Mutating an antibody Fv against an XRE family transcriptional regulator

The target, an XRE family transcriptional regulator from Enterobacterales, or possibly one domain of it: MEPFNFKQFWLGMSKDERDAFAEEAGTTAHYIMTHTQRKTRMPKKRFIDQLFKACKKRKPNLTKQELVLFFY

The starting antibody Fv: VH: QVQLVESGGGVVQPGRSLRLSCAASGFTFSDYVMHWVRQAPGKGLEWVAVIINDINFKYYADSVKGRFTISRDNSKNTLYLQMNSLRAEDTAVYYCARGYSGPYYYDKYLDIWGQGTMVTVSS VL: DIQMTQSPSTLSASVGDRVTITCRASQSIDDDLAWYQQKPGKAPKLLIYKASSLQSGVPLRFSGSGSGTEFTLTISSLQPDDFATYYCQQYYKLITFGQGTKVEIK

A model of the two together, with the target as the first chain:
């Protein structure tokens, strides 16, 4: 299983795409830019589920395990 | 108070199977990420596996992938390691260990360790 | 995989000495590094997390520093209780331990 690179995925989006993604993930683009894409901490289930839901809309073949592995 | 106790170690022949258990007490077991770490006699520490119950995530070191299965039963406060197709190089003390859990996030350093259980794989 | 290399492998020192152990990562791990102490026949004990944060109950003579690829554990004044093997551990991506440093009291 190849690791999903959430940092590359996030930084590859335009500002408008990042804002839309963050809204769908239940957070702000600022929070993702400063914390999530930097993998500073492994978030608990609530945020992982929201993040995965937003990721899956843009990458339909993504599994939750692949997303979690980015933080591990 | 906070305690992890491993059991199920023993002497087995190569190719056989063994199941380790780790009984947890003194904390809310279901809130924590759990790991197995092993140490061959006279050698260093080698991480083996992790389980994150919330998201049904399991991951293994390459040396054990396909042969070992990590699992947990939160109703019994117990972590397991099913070890199949055992090899001589699997001989080690096996520790269960707890990953740090804050109110909103997990961290990946291991703040509580059990005393370990010895597995010897020899002919 | 991220490889962790400790030096020295064995260190002999006297009570009261300042002891420094180094740990080098094969790539940047930011400050996602922990240090553990293990005494013979015992489980490892967490000393330091996040490169420099002291775990509760650990004596103040222990300290950690570094970021990126190079890290140190320092014991400011070695005590008889500090005779042990010390391991670093990265947790930036998965988990890897260093090979260990055995501190022998001379």
């Amino acid at each position: 299983m190849e690791p999903f690179n959430f940092k590359q995925f996030w930084l590859g989006m335009s500002k408008d795409e990042r804002d839309a993604f963050a809204e769908e993930a239940g957070t702000t683009a600022h929070y993702i830019m400063t914390h999530t894409q930097r993998k500073t901490r492994m978030p608990k289930k609530r945020f992982i589920d929201q993040l995965f839901k937003a990721c899956k809309k843009r990458k339909p073949n993504l599994t939750k395990q692949e997303l979690v592995l980015f933080f591990y | 108070q906070v305690q992890l106790v491993e059991s199920g170690g023993g002497v087995v022949q190569p190719g056989r199977s063994l199941r380790l258990s780790c009984a947890a007490s003194g904390f809310t077991f279901s809130d924590y990420v759990m790991h197995w770490v092993r140490q061959a006699p006279g050698k260093g520490l080698e991480w083996v596996a992790v389980i994150i119950n919330d998201i049904n995530f399991k991951y293994y070191a390459d040396s054990v992938k396909g042969r070992f299965t990590i699992s947990r039963d939160n109703s019994k406060n117990t972590l397991y390691l099913q070890m199949n197709s055992l090899r001589a190089e699997d001989t080690a003390v096996y520790y269960c260990a707890r990953g740090y859990s804050g109110p909103y996030y997990y961290d990946k350093y291991l703040d509580i360790w059990g005393q370990g259980t010895m597995v010897t794989v020899s002919s | 995989d991220i490889q962790m290399t400790q030096s020295p492998s064995t260190l002999s020192a006297s009570v009261g000495d300042r002891v420094t152990i180094t740990c080098r990562a094969s790539q940047s791990i930011d400050d996602d590094l922990a240090w553990y102490q293990q005494k013979p026949g015992k489980a490892p004990k967490l000393l330091i997390y996040k490169a420099s944060s002291l775990q509760s109950g650990v004596p103040l003579r222990f300290s950690g520093s570094g970021s990126g690829t190079e890290f140190t554990l320092t014991i400011s004044s070695l005590q008889p209780d500090d005779f042990a093997t010390y391991y670093c551990q990265q947790y930036y991506k998965l988990i890897t331990f260093g090979q260990g440093t055995k501190v022998e009291i001379k």

Antibody residues carry the prefix H: for the heavy chain or L: for the light chain, and target residues have none. Numbering runs sequentially along each chain. All the structures and changes in binding here come from computation, with no measurement behind them.

The site combines a loop from K39 to K44, helical surface at K45, I48, Q65, V68 and L69, and the target's last residues, F71 and Y72. CDR-H3 follows the loop, hydrogen bonding to M42 and K44, while CDR-H2 covers the largely hydrophobic helical patch. Both antibody chains meet Y72.

Trial 1 makes L:D30Y in CDR-L1, where the aspartate has no lasting contact with the target. Predicted binding is essentially unchanged. The tyrosine finds no steady partner either, which probably explains why trading a charge for a ring matters so little. The starting design remains the running best.

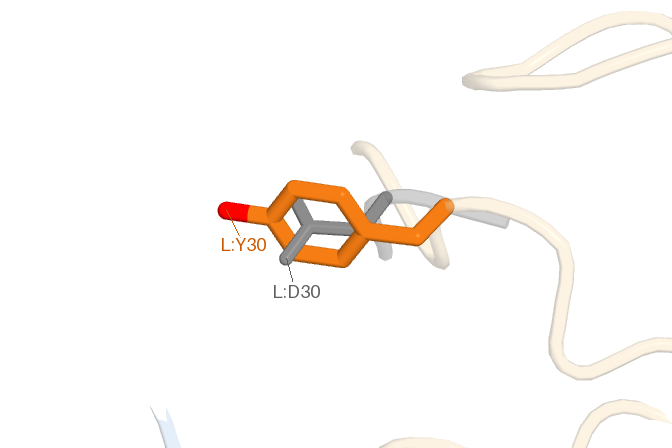
L:D30Y is shown with the old side chain gray and the new one orange; target residues, blue in close-ups, are too distant to appear. Dashes in these pictures mark polar contacts in a single prediction; only those that persist from model to model count as bonds in the text.

Trial 2 makes H:D31N+H:G102A. H:D31 only grazes K44, and H:G102 hydrogen bonds to it through the backbone. The pair is predicted to strengthen binding and becomes the running best. Both contacts stay as they were, so they do not explain the gain. Alanine may steady CDR-H3 by restricting its backbone, but neither mutation is tested alone.

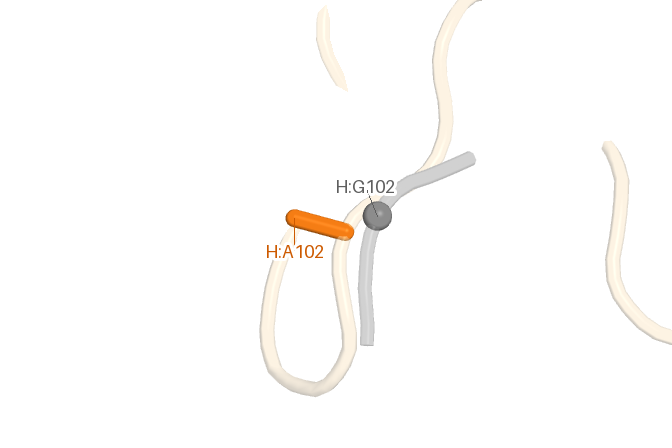
H:G102A is shown with no target residue near enough to draw.

Trial 3 makes H:A102I+H:Y105D in CDR-H3, where the alanine's backbone bonds to K44 and the tyrosine lies against R41. The predicted effect is strongly negative, and the pair is dropped. The complex cannot be placed reliably, so its contacts are unknown. R41 may prefer a broad ring to a short acid despite the opposite charge, or the branched isoleucine may strain the loop.

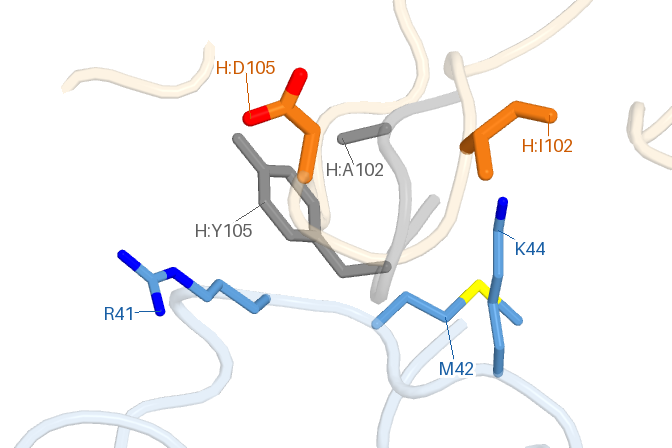
H:A102I+H:Y105D is overlaid on the earlier pose, beside R41, M42 and K44.

Trial 4 makes H:P103R+H:Y105D, replacing a proline that brushes K44 and the same tyrosine on R41. It underperforms badly in silico and is set aside, again without a dependable structure. The shared H:Y105D is a suspect, although exchanging rigid proline for a positive charge near K44 could also be costly.

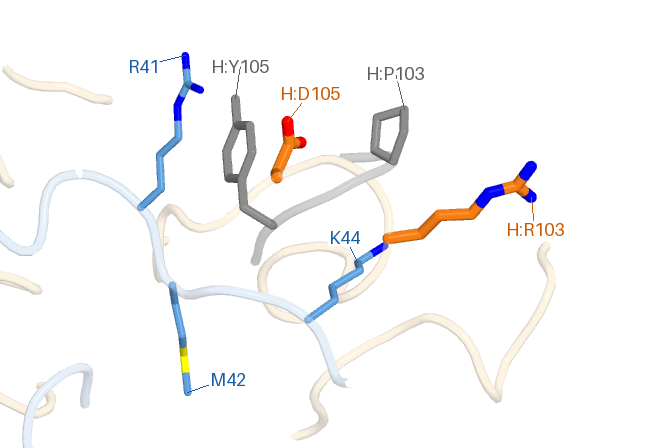
H:P103R+H:Y105D is overlaid on the earlier pose, with R41, M42 and K44.

Trial 5 makes H:S101N+H:Y106H. The serine hydrogen bonds to K44, while the tyrosine pairs backbones with M42 and rests against M42 and K44. The change is expected to reduce affinity and is not kept. The new arrangement is uncertain, but histidine offers less hydrophobic surface, and the longer asparagine may misalign the bond to K44.

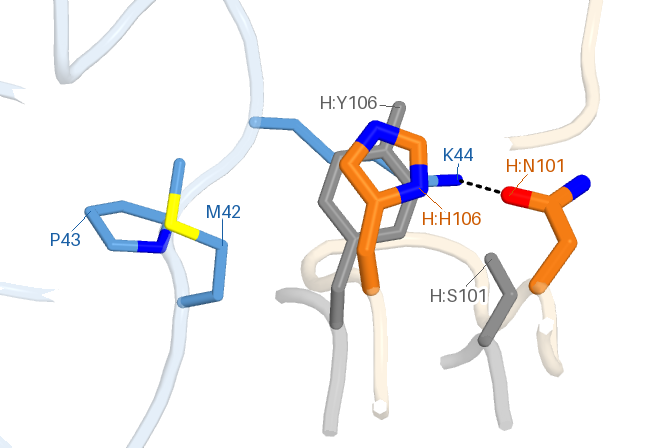
H:S101N+H:Y106H appears with M42, P43 and K44.

Trial 6 makes H:I52Y+H:D54F in CDR-H2. In the running best, H:I52 just reaches M42, and H:D54 lies against K45 and hydrogen bonds to its backbone. The pair is predicted to weaken binding and is discarded. No trustworthy pose emerges. Phenylalanine lacks the aspartate's charge and hydrogen bonding oxygens, and two added rings may crowd the site.

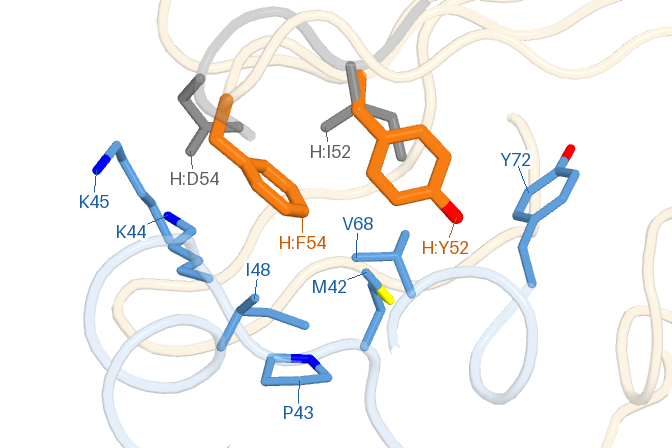
H:I52Y+H:D54F appears among target residues including M42, K45 and Y72.

Trial 7 makes H:I55L, where isoleucine nestles against K45, I48 and V68. The predicted effect is neutral, so the running best stands. Leucine touches the same residues, suggesting that this patch accepts either branching pattern in a medium-sized aliphatic side chain.

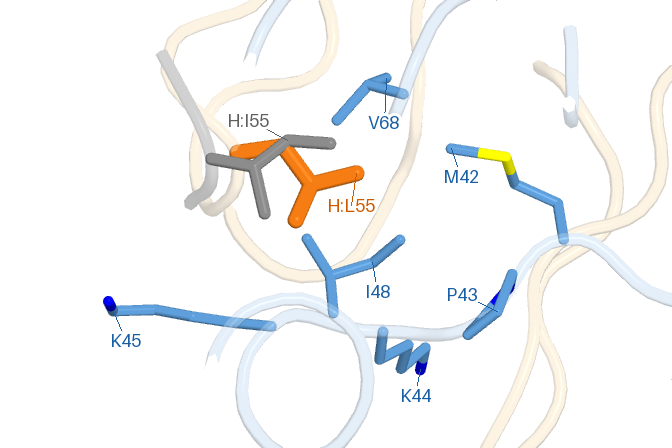
H:I55L is shown with neighbors including K45, I48 and V68.

Trial 8 makes H:A102G+H:Y105E+L:L94G+L:I95L. The two heavy chain residues contact K44 and R41, respectively. L:L94 leans on Y72 and pairs backbones with it, while L:I95 only skims it. The variant underperforms in silico and is dropped. Its pose is unresolved and the cause cannot be isolated, though an acid at H:105 again accompanies a loss.

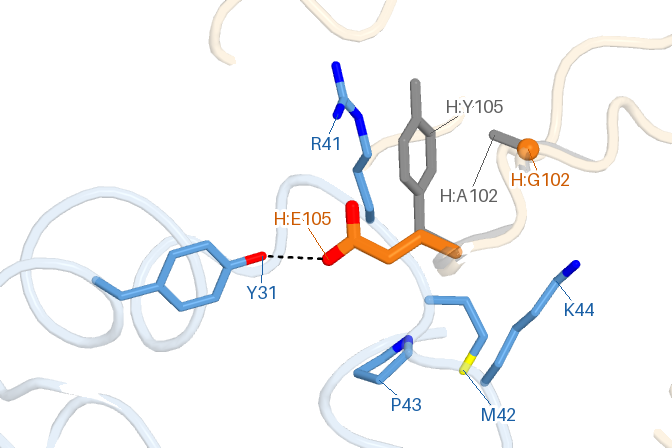
H:A102G+H:Y105E is shown with nearby R41, M42 and K44.

Trial 9 makes H:H35W+H:Y104D. The CDR-H1 histidine touches Y72, and the CDR-H3 tyrosine shares a backbone hydrogen bond with K44. The pair is expected to enhance affinity and is carried forward. H:W35 has no steady target contact and H:D104 only grazes K44. The H:P103 backbone gains a bond to K44, while H:V50 and H:F57 lose touch with Y72. These contacts hardly explain the gain, although an acid may suit this lysine-rich stretch of the target.

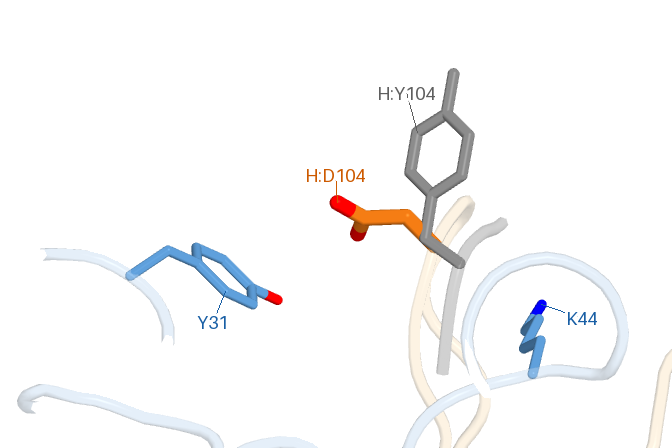
H:Y104D appears with the target's Y31 and K44.

Trial 10 makes L:D30Y on this new background, where the aspartate lightly touches R38. It performs about the same in silico and is not adopted. The tyrosine hydrogen bonds to K7, but an exposed bond competes with water and may bring little net benefit.

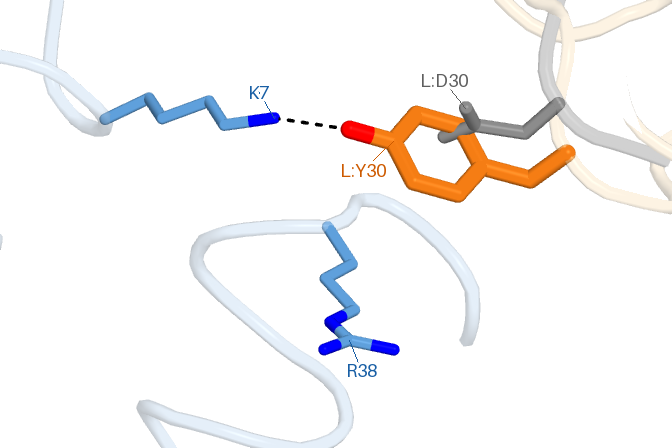
L:D30Y appears with K7 and R38.

Trial 11 makes H:A102T+L:D30Y, changing the alanine whose backbone bonds to K44 and the aspartate near R38. The predicted effect is negative, and the running best stays. Threonine keeps the backbone bond, and tyrosine again reaches K7. Since L:D30Y alone is neutral, threonine is the likely cause, perhaps because branching close to the backbone disfavors the loop's shape.

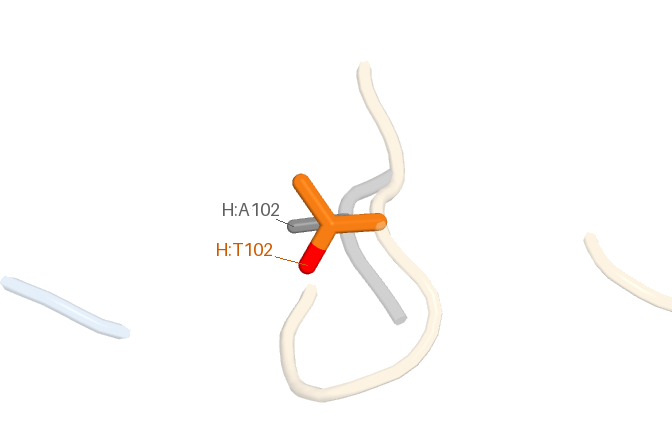
H:A102T is shown with no target residue within drawing range.

Trial 12 makes H:F57Y+H:K108W. The phenylalanine covers V68 and L69. The lysine lies along M42 and Y72 and hydrogen bonds to the backbones of F71 and Y72. The pair is predicted to weaken binding greatly and is rejected. With no reliable structure, the reasons are inferred: tryptophan cannot reproduce lysine's charged grip on the target's C-terminal end, and tyrosine brings a hydroxyl to a hydrophobic patch.

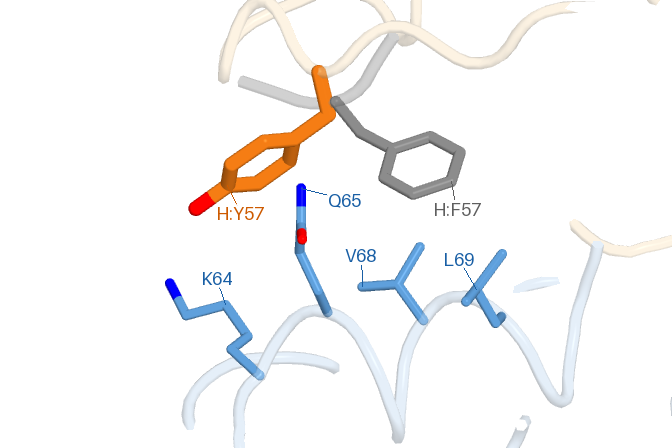
H:F57Y is overlaid on the earlier pose, near Q65, V68 and L69.

Trial 13 makes H:I52W+H:A102E+H:D104W+L:L94F. H:I52 and L:L94 both touch Y72, while H:A102 bonds to K44 and H:D104 brushes it. The set is expected to reduce affinity sharply and is dropped. Its binding mode is unclear. Every replacement is larger, so crowding around Y72 and K44 is plausible.

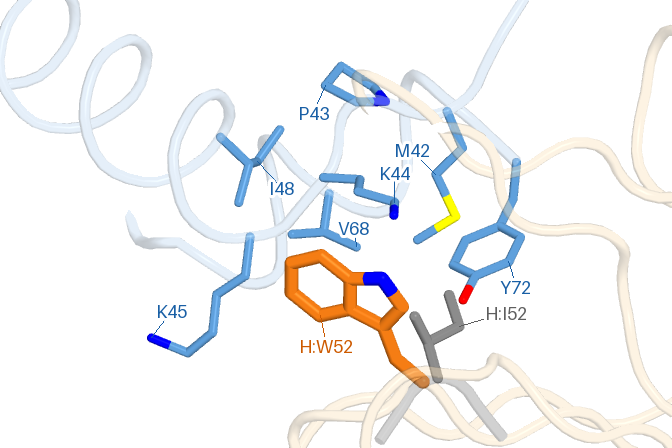
H:I52W is shown among target residues including M42, V68 and Y72.

Trial 14 makes H:N31D+H:I55L+L:D30Y+L:L94G. H:N31 and L:D30 skim K44 and R38, respectively, H:I55 meets K45 and V68, and L:L94 holds Y72 by side chain and backbone. The variant outperforms in silico and becomes the running best. H:D31 still grazes K44, H:L55 adds contact with I48 and a backbone bond to Q65, and L:Y30 rests on T40. L:G94 keeps the backbone bond to Y72, which H:W35 and H:V50 now touch as H:I52 shifts to M42. Removing the L:94 side chain may let Y72 settle differently, but the credit belongs to the whole set.

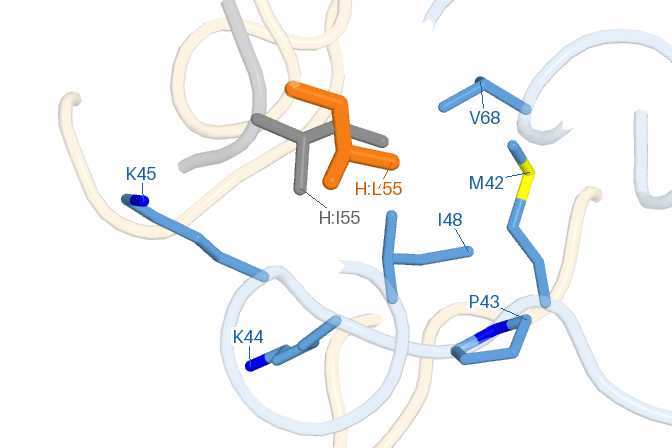
H:I55L appears with surrounding residues including K45, I48 and V68.

Trial 15 makes H:D107T+L:Y92H. The aspartate has a glancing contact with T40, while the CDR-L3 tyrosine lies against K39 and bonds to the R38 backbone. The predicted effect is positive, and both are kept. H:T107 has no steady partner, and L:H92 stays on K39. Hydrogen bonds form from the H:P103 backbone to K44 and from L:Y30 to K7, and L:K93 no longer sits close to K39. The benefit may be indirect, partly through less repulsion between those lysines.

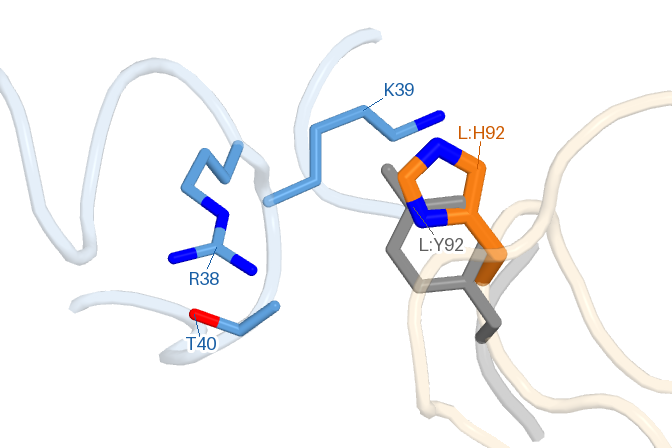
L:Y92H appears with R38, K39 and T40.

Trial 16 makes H:A102G+L:H92Y, restoring starting residues where alanine bonds to K44 and histidine touches K39. This is predicted to weaken binding, so alanine and histidine stay. Both direct contacts survive and the H:N56 backbone gains a bond to Q65, but H:P103 loses its bond to K44 and H:Y106 its packing against M42. A more flexible CDR-H3 would fit this result and trial 2, though the light chain mutation may contribute.

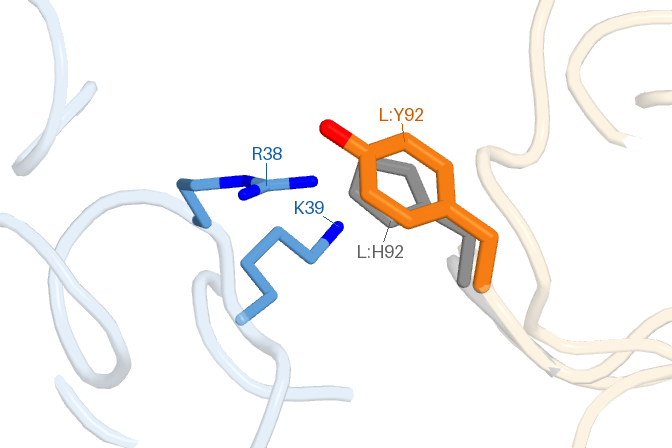
L:H92Y appears with R38 and K39.

Trial 17 makes H:I52Q, where isoleucine rests against M42. It is expected to enhance affinity and joins the running best. Glutamine lies against Y72 and hydrogen bonds to it. H:K108 gains contact with M42, while H:Y59 leaves Y72 and L:H92 leaves K39. Here a single mutation earns the credit, probably because a slender side chain with a polar tip can both cover the tyrosine and bond to it.

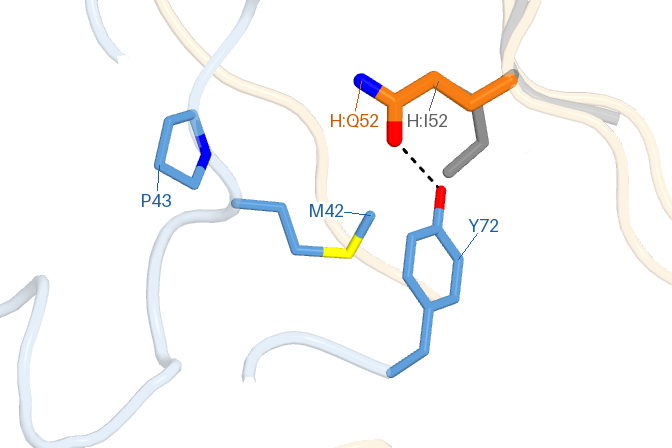
H:I52Q is shown with M42, P43 and Y72.

Trial 18 makes H:Q52W+L:Y30Q, replacing the glutamine bonded to Y72 and a tyrosine that now leans on R38. The pair underperforms in silico and is not kept. Tryptophan contacts M42 and V68 instead of Y72, while L:Q30 stays on R38 and bonds to its backbone. H:F57 gains contact with Q65, as do H:Y59 and H:K108 with Y72. These additions apparently fail to offset the loss, which may stem from removing the glutamine's bond to Y72.

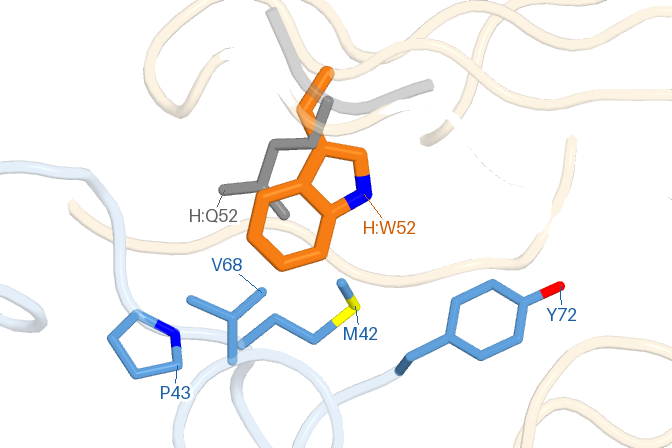
H:Q52W is shown with M42, P43, V68 and Y72.

The overall best design comes from trial 17 and is predicted to bind far better than the start. It carries H:H35W+H:I52Q+H:I55L+H:G102A+H:Y104D+H:D107T and L:D30Y+L:Y92H+L:L94G, with H:31 back at its original aspartate.

Its sequence: VH: QVQLVESGGGVVQPGRSLRLSCAASGFTFSDYVMWWVRQAPGKGLEWVAVIQNDLNFKYYADSVKGRFTISRDNSKNTLYLQMNSLRAEDTAVYYCARGYSAPDYYTKYLDIWGQGTMVTVSS VL: DIQMTQSPSTLSASVGDRVTITCRASQSIYDDLAWYQQKPGKAPKLLIYKASSLQSGVPLRFSGSGSGTEFTLTISSLQPDDFATYYCQQYHKGITFGQGTKVEIK

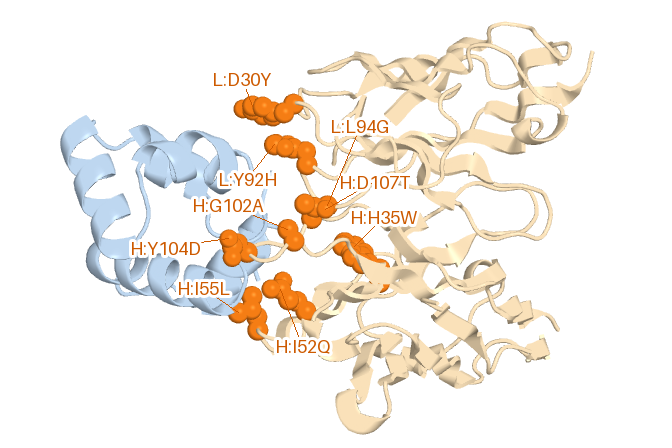
The whole final complex is shown with the target pale blue, the antibody pale orange and side chains that differ from the start as orange spheres.

The predictions favor a binder that surrounds Y72 without crowding it. H:W35, H:V50 and H:F57 supply hydrophobic surface, glutamine at H:52 adds a hydrogen bond, and lysine at H:108 bonds to the neighboring F71 backbone. L:94 holds Y72 through its backbone, so glycine can serve. On the helical patch, they favor leucine or isoleucine at H:55 against I48 and V68, rings at H:57 and H:59 over L69, and aspartate at H:54 beside K45.

Along the target's basic loop, the favored CDR-H3 keeps serine at H:101, alanine at H:102 and proline at H:103 bonding to K44, with tyrosines at H:105 and H:106 against R41 and M42. L:Y30 and L:H92 meet R38 at the edge, although tyrosine at L:30 brings no predicted gain alone.

The predictions argue against aromatic residues at H:52, anything larger than alanine at H:102, acids at H:105 and replacement of H:Y106 or H:K108, with the caution that these lessons come from combined mutations. Even on this positively charged surface, an acid appears useful only in certain places: the best design gains one at H:104, gives one up at H:107 and keeps a ring against R41.